The target is the endonuclease NucS C-terminal domain-containing protein from an unclassified Methanoculleus.

Target sequence: MLELHLEDVIRRNFHQLFPDLEIVDKNQHYRTRDGTYIDIFCKHKQDDKYTVIELKRDKSPSSALIQLLDYMNQIMKEFNTDKVTGILICKEIDRRTKSALGAIQGNMPEGSNISVIEFNLKMEYSCM

Starting nanobody sequence: QVQLVESGGGMVQPGGSLRLSCAASGFTFSKTALSWVRRAPGKGPEWVSTISPGGLLTSYADSVKGRFTISRDNAKNTLYLQMNSLKPEDTALYYCATAKGILSLEFDHWGQGTQVTVSS

In silico complex, binder last:
Amino acid sequence: MLELHLEDVIRRNFHQLFPDLEIVDKNQHYRTRDGTYIDIFCKHKQDDKYTVIELKRDKSPSSALIQLLDYMNQIMKEFNTDKVTGILICKEIDRRTKSALGAIQGNMPEGSNISVIEFNLKMEYSCM
Amino acid sequence: QVQLVESGGGMVQPGGSLRLSCAASGFTFSKTALSWVRRAPGKGPEWVSTISPGGLLTSYADSVKGRFTISRDNAKNTLYLQMNSLKPEDTALYYCATAKGILSLEFDHWGQGTQVTVSS
């Protein structure tokens, strides 16, 4: 499955999947001030926090983590805030990337973190 | 009258496997995110895993990643947890709970739990 198809499914079901988040631009990737395109960029419904979501299907998990960190930093600069979280959605994260994430997590700004969510591609229907 | 009934617990040796089930009723199962939460003796609750309503997304605590697999069968209103390579640290009372979303640590309804004991 291509990242665009997975992204479309997530966007169409977004409020059910992430009820506390709101996508900033529902119809397209968010373009940062520096000209970068973020897969899914959100703000929190209840807080002055932002969330960057990176979908990984074709890139290595380590490359996707680096891109997520870069995008989070660009949002921090653009909105002058430390309150930016990241979500990496991937099929499976490898051991070295998980270890690197653990090391980075302990040094992130207060109110900032990265979560990893796995997706299941057994979505051919079956029915239901 | 939300009901969540866990089963499948038991005593196993380290390295063994168990499959937990949670039978649900009283709410729209297919539209609800679901979690496994465990409580070890003398400790507070520890989130284990969550699955989204359609099953597309799953998340796991670092301590169980690679060993445990959450799944659901929306036709049978049943949540599952396949636990492999069990360790003594996995000994706990395991609960099924309704979650507000894939990353939420707020749980609205809980079952009674099923005991998992990993020891020689």

All structures and binding effects described here are computed predictions, not measurements.

## Mutant 1: L56→I + T58→K

Both swaps fall in the nanobody's CDR2 (numbering is sequential along each chain). L56 rests on target L6 and V9 and makes a main-chain hydrogen bond with target N120, while T58 pairs likewise with target E118. If these swaps are made, the binder is predicted to bind far worse.

No reliable pose emerges, so neither swap can be singled out. The starting design remains the current lead.

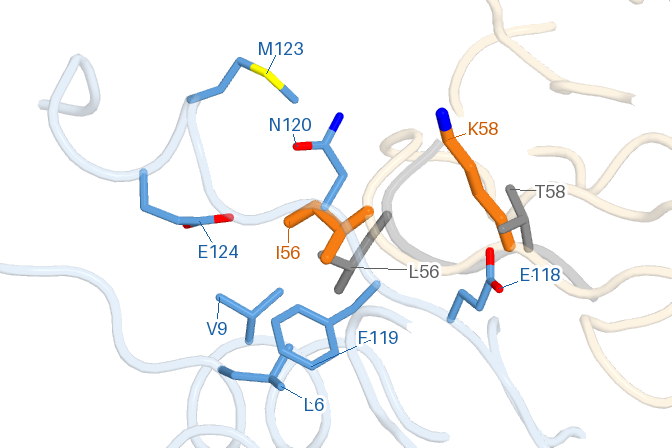
L56→I + T58→K near target L6, V9, E118 and N120, with old side chains gray, new ones orange and target residues blue. Dashes in these pictures mark polar contacts in a single prediction; some don't hold up in repeat predictions, and the text doesn't count them.

## Mutant 2: S30→F + L57→I

S30 in CDR1 only grazes target Q16, whereas L57 in CDR2 nestles among target L17, F18, I117 and F119. On this prediction, the pair would make binding much weaker.

The mutant cannot be placed with confidence. Isoleucine branches closer to the backbone and may fit that hydrophobic patch poorly, though the bulky F30 could also be responsible.

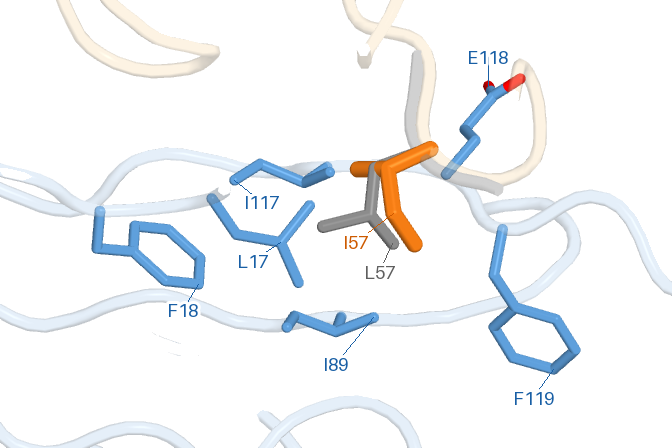
L57→I laid onto the earlier design's pose, among target L17, F18, I117 and F119.

## Mutant 3: I102→Y + L103→V

In CDR3, I102 lies against target F18 and I117, and L103 against target I87, S115 and I117. The computed verdict on swapping both is that binding worsens sharply.

There is no dependable pose to inspect. Plausibly the tyrosine is too large or polar for this greasy surface, or the valine too short to reach it.

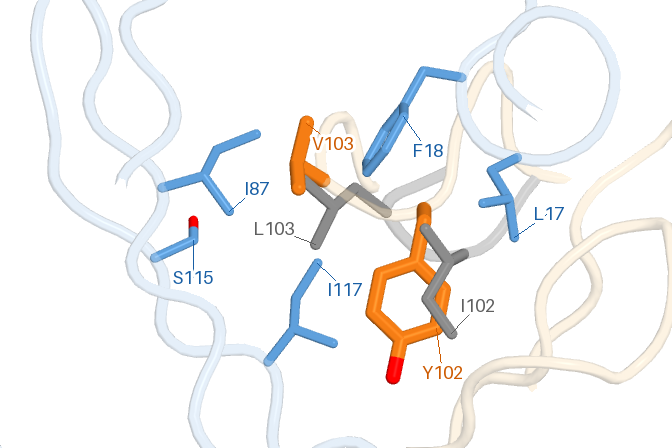
I102→Y + L103→V with target L17, F18, I87, S115 and I117.

## Mutant 4: G54→M + S59→Y

Back in CDR2, G54 has no consistent partner and S59 just brushes target V116. Consider enlarging both, which is predicted to improve binding.

Y59 hydrogen-bonds to target S115 and lies along the strand from S115 to I117, while M54 only skims target M123, E124 and C127. Binder L103 also trades target S115 for F18. The contacts suggest that the tyrosine contributes more, by covering strand surface that serine cannot reach, but the swaps are not tested separately. This mutant becomes the current lead.

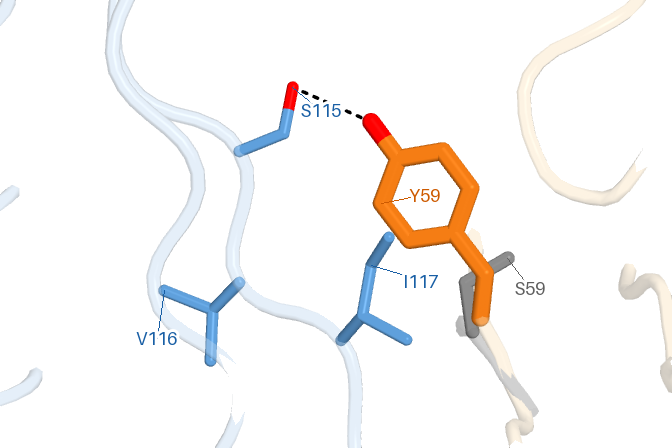
S59→Y beside target S115, V116 and I117.

## Mutant 5: G55→D + T58→H

Binder G55 makes glancing contact with target N120 and M123, and T58 pairs with the backbone of target E118. This entry is a predicted improvement on the current lead.

D55 hydrogen-bonds to target N120 through both backbone and side chain, and H58 leans on that same asparagine while keeping the E118 pairing. Binder M54 gains target N13, L56 exchanges target L6 for L17, and I102 loses a main-chain bond to target L17. Giving the target's N120 polar neighbours probably outweighs those losses. Both swaps are carried forward.

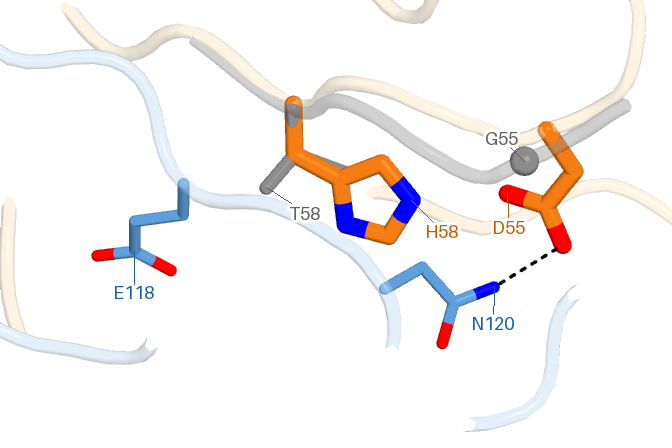
G55→D + T58→H with target E118 and N120.

## Mutant 6: D55→G + L56→I

Binder D55 holds target N120, and L56 now sits against target V9, L17 and M123. The D55→G + L56→I form is expected to grip the target less tightly.

G55 hardly reaches N120. I56 keeps its main-chain bond there but settles against target L121. Binder H58 also loses N120, and L57 loses target F18 and I89, although I102 regains its bond to target L17. Removing the aspartate may loosen the whole loop, but the isoleucine could share the blame. The current lead stands.

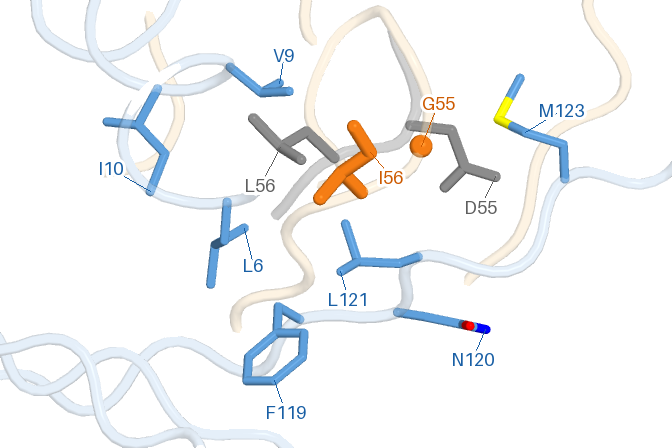
D55→G + L56→I near target V9, N120, L121 and M123.

## Mutant 7: S52→N + Y59→F

S52 in CDR2 lightly touches target L17, while Y59 covers target S115 to I117 and hydrogen-bonds to the serine. If both are swapped, the binder is expected to bind far worse.

No convincing pose results. Phenylalanine keeps the ring but lacks the hydroxyl, so the S115 bond may matter. Equally, asparagine may crowd the space at binder position 52.

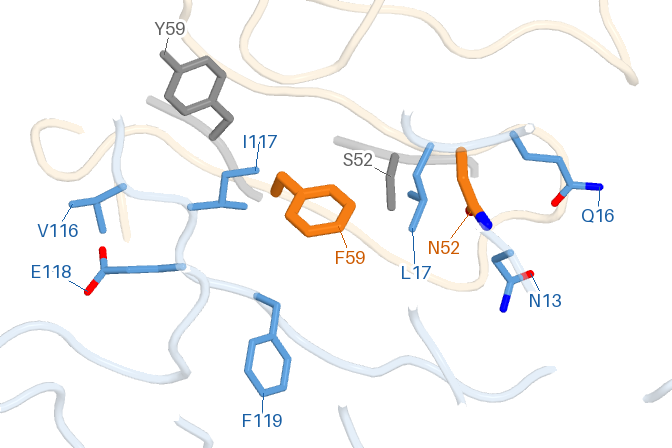
S52→N + Y59→F with target Q16, L17, V116 and I117.

## Mutant 8: L57→N + I102→L

Binder L57 is surrounded by target L17, F18, I89, I117 and F119, and binder I102 shares F18 and I117 with it. On this prediction, these swaps would weaken binding greatly.

The new contacts cannot be read with confidence. An amide among hydrocarbon side chains would lack hydrogen-bond partners, making N57 the likelier culprit, though the change of shape at 102 may add to the cost.

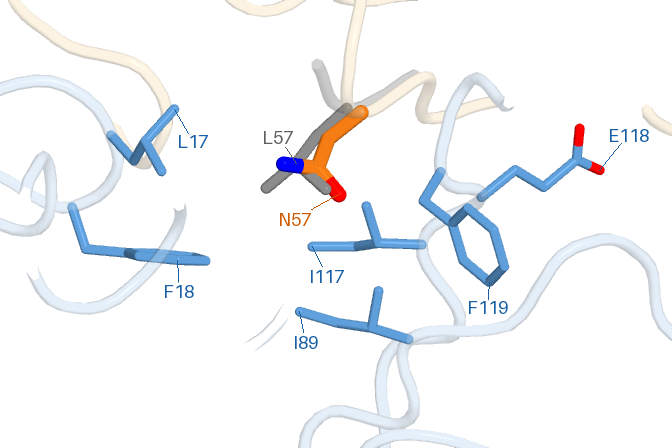
L57→N laid onto the earlier design's pose, among target L17, F18, I89, I117 and F119.

## Mutant 9: S52→K + G101→R

Binder S52 and CDR3 residue G101 both skirt target L17, and G101 also grazes target P19. The computed verdict on placing long, positive side chains here is much worse binding.

The binder finds no well-defined placement. These positions may need to stay small so that their neighbours can reach the hydrophobic patch, and burying charge beside it would probably be costly.

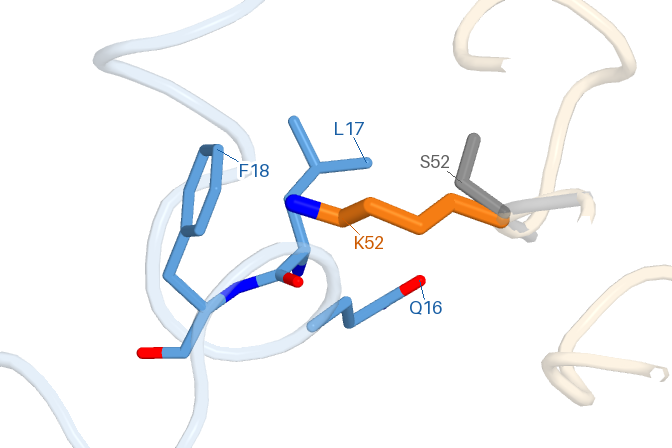
S52→K laid onto the earlier design's pose, beside target Q16, L17 and F18.

## Mutant 10: Y59→L + I102→F

Binder Y59 runs along target S115 to I117, and I102 meets target F18 and I117. Consider removing the ring at 59 and adding one at 102, which worsens modelled binding severely.

Without a trustworthy pose, the explanation is tentative. Leucine offers neither tyrosine's flat face nor its hydroxyl, and phenylalanine may overfill the space beside target F18.

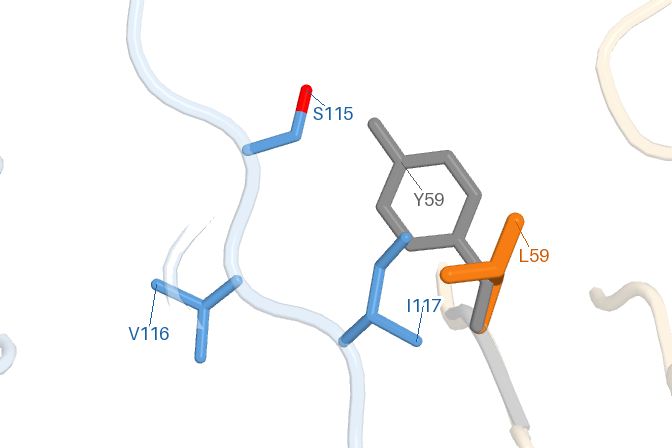
Y59→L laid onto the earlier design's pose, beside target S115, V116 and I117.

## Mutant 11: H58→T + Y59→S

These swaps restore two starting residues, replacing H58, which rests on target N120, and Y59, which spans target S115 to I117. This entry is a predicted regression from the current lead.

T58 keeps the main-chain pairing with target E118 and adds a side-chain bond to its backbone, but does not pack against N120. S59 merely brushes target V116, and binder L103 slips from target F18 back to S115. The added bond apparently cannot repay the lost packing, and the current lead keeps H58 and Y59.

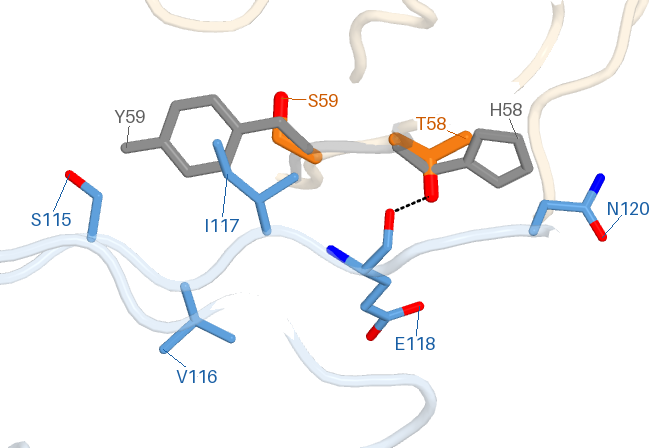
H58→T + Y59→S with target S115 to E118 and N120.

## Mutant 12: M54→N + D55→T

In the current lead, M54 lies against target N13 and L17, and D55 hydrogen-bonds to target N120. The doubly swapped form is predicted to grip the target far less tightly.

Its pose is too uncertain to interpret. Asparagine is shorter and more polar than methionine and may lose the packing on the target's helix, while threonine may not reproduce aspartate's bonding geometry.

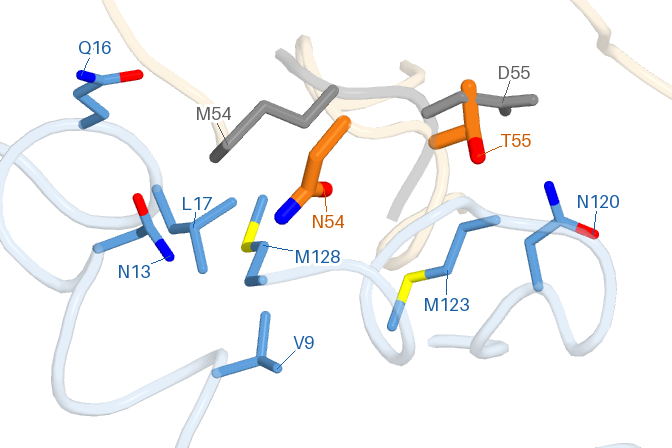
M54→N + D55→T laid onto the earlier design's pose, near target N13, Q16, L17 and N120.

## Mutant 13: Y59→I + K100→V

Binder Y59 both bonds to target S115 and covers its strand, whereas K100 in CDR3 scarcely meets target P19. If these swaps are made, predicted binding is far worse.

V100 grazes P19 much as lysine does, but I59 retains only the contact with target I117. That points to position 59, where a branched aliphatic side chain seems a poor substitute for tyrosine, although a cost from V100 is not excluded.

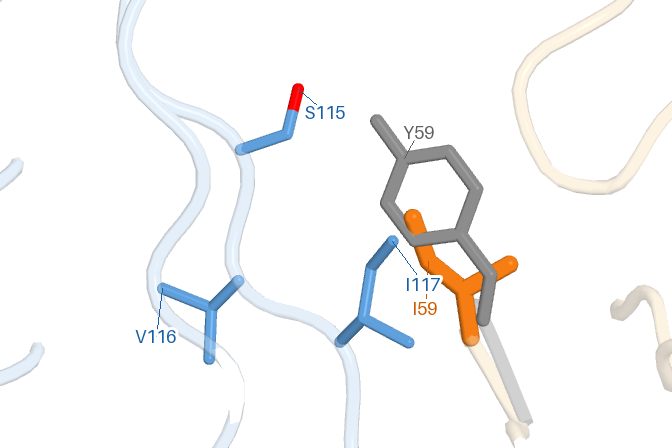
Y59→I beside target S115, V116 and I117.

## Mutant 14: L56→I + L105→R

Binder L56 contacts target V9, L17 and M123, while L105 in CDR3 has no lasting contact with the target. On this prediction, the pair would make binding stronger.

I56 keeps those partners and the main-chain bond to target N120, and adds target N13. R105 makes no steady contact, so the contacts do not explain any part it plays. The same L56→I swap fares poorly alongside T58→K or D55→G, suggesting that its fit depends on the surrounding loop, here with D55 and H58 in place. This mutant becomes the current lead.

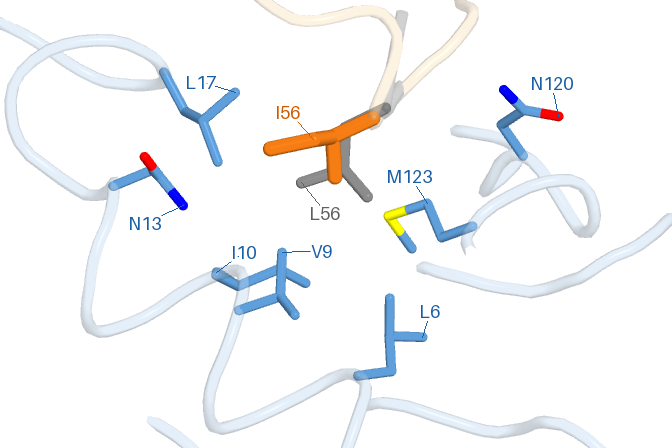
L56→I among target V9, N13, L17, N120 and M123.

## Mutant 15: D55→H + Y59→V

Binder D55 and Y59 hydrogen-bond to target N120 and S115 respectively, flanking the main-chain pairing. The computed verdict on replacing both is a large loss of binding.

H55 has no stable partner and V59 only skims target V116. Binder I56 loses target V9 and N13, L103 moves from target F18 to S115, and H58 gains packing on target E118. Releasing both flanks probably unsettles the loop between them. Neither swap is kept.

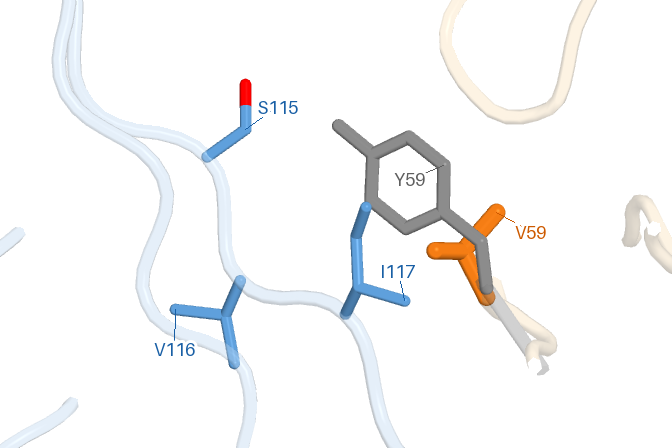
Y59→V beside target S115, V116 and I117.

## The resulting design

The best design overall is mutant 14, predicted to bind far better than the start, with a moderately confident interface. It carries G54→M + G55→D + L56→I + T58→H + S59→Y + L105→R.

Final sequence: QVQLVESGGGMVQPGGSLRLSCAASGFTFSKTALSWVRRAPGKGPEWVSTISPMDILHYYADSVKGRFTISRDNAKNTLYLQMNSLKPEDTALYYCATAKGILSREFDHWGQGTQVTVSS

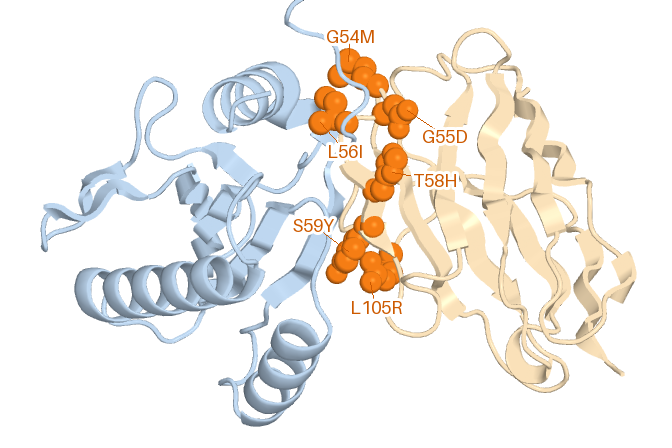
The whole final complex, with the target pale blue, the binder pale orange and side chains that differ from the start as orange spheres.

## What this target wants

The predictions favor a binder whose CDR2 runs alongside the target's S115 to N120 segment, with binder positions 56 and 58 pairing through the main chain and framework Y60 resting on target E118. They favor aliphatic side chains at the hydrophobic centre: L57, I102 and L103 converge on target F18 and I117, while isoleucine or leucine at 56 meets target V9, L17 and M123.

Around that centre, they favor a flexible nonpolar M54 against target N13 and Q16, a hydrogen-bonding D55 and the ring of H58 at target N120, and a tyrosine at 59 offering both ring and hydroxyl. Every mutant that replaces this tyrosine is predicted to bind worse.

They argue against larger or charged residues at binder positions 52 and 101, polarity at 57, aromatic rings at 102, and even modest reshaping of L57, I102 or L103. Because every mutant carries two swaps, these preferences for individual positions remain inferences.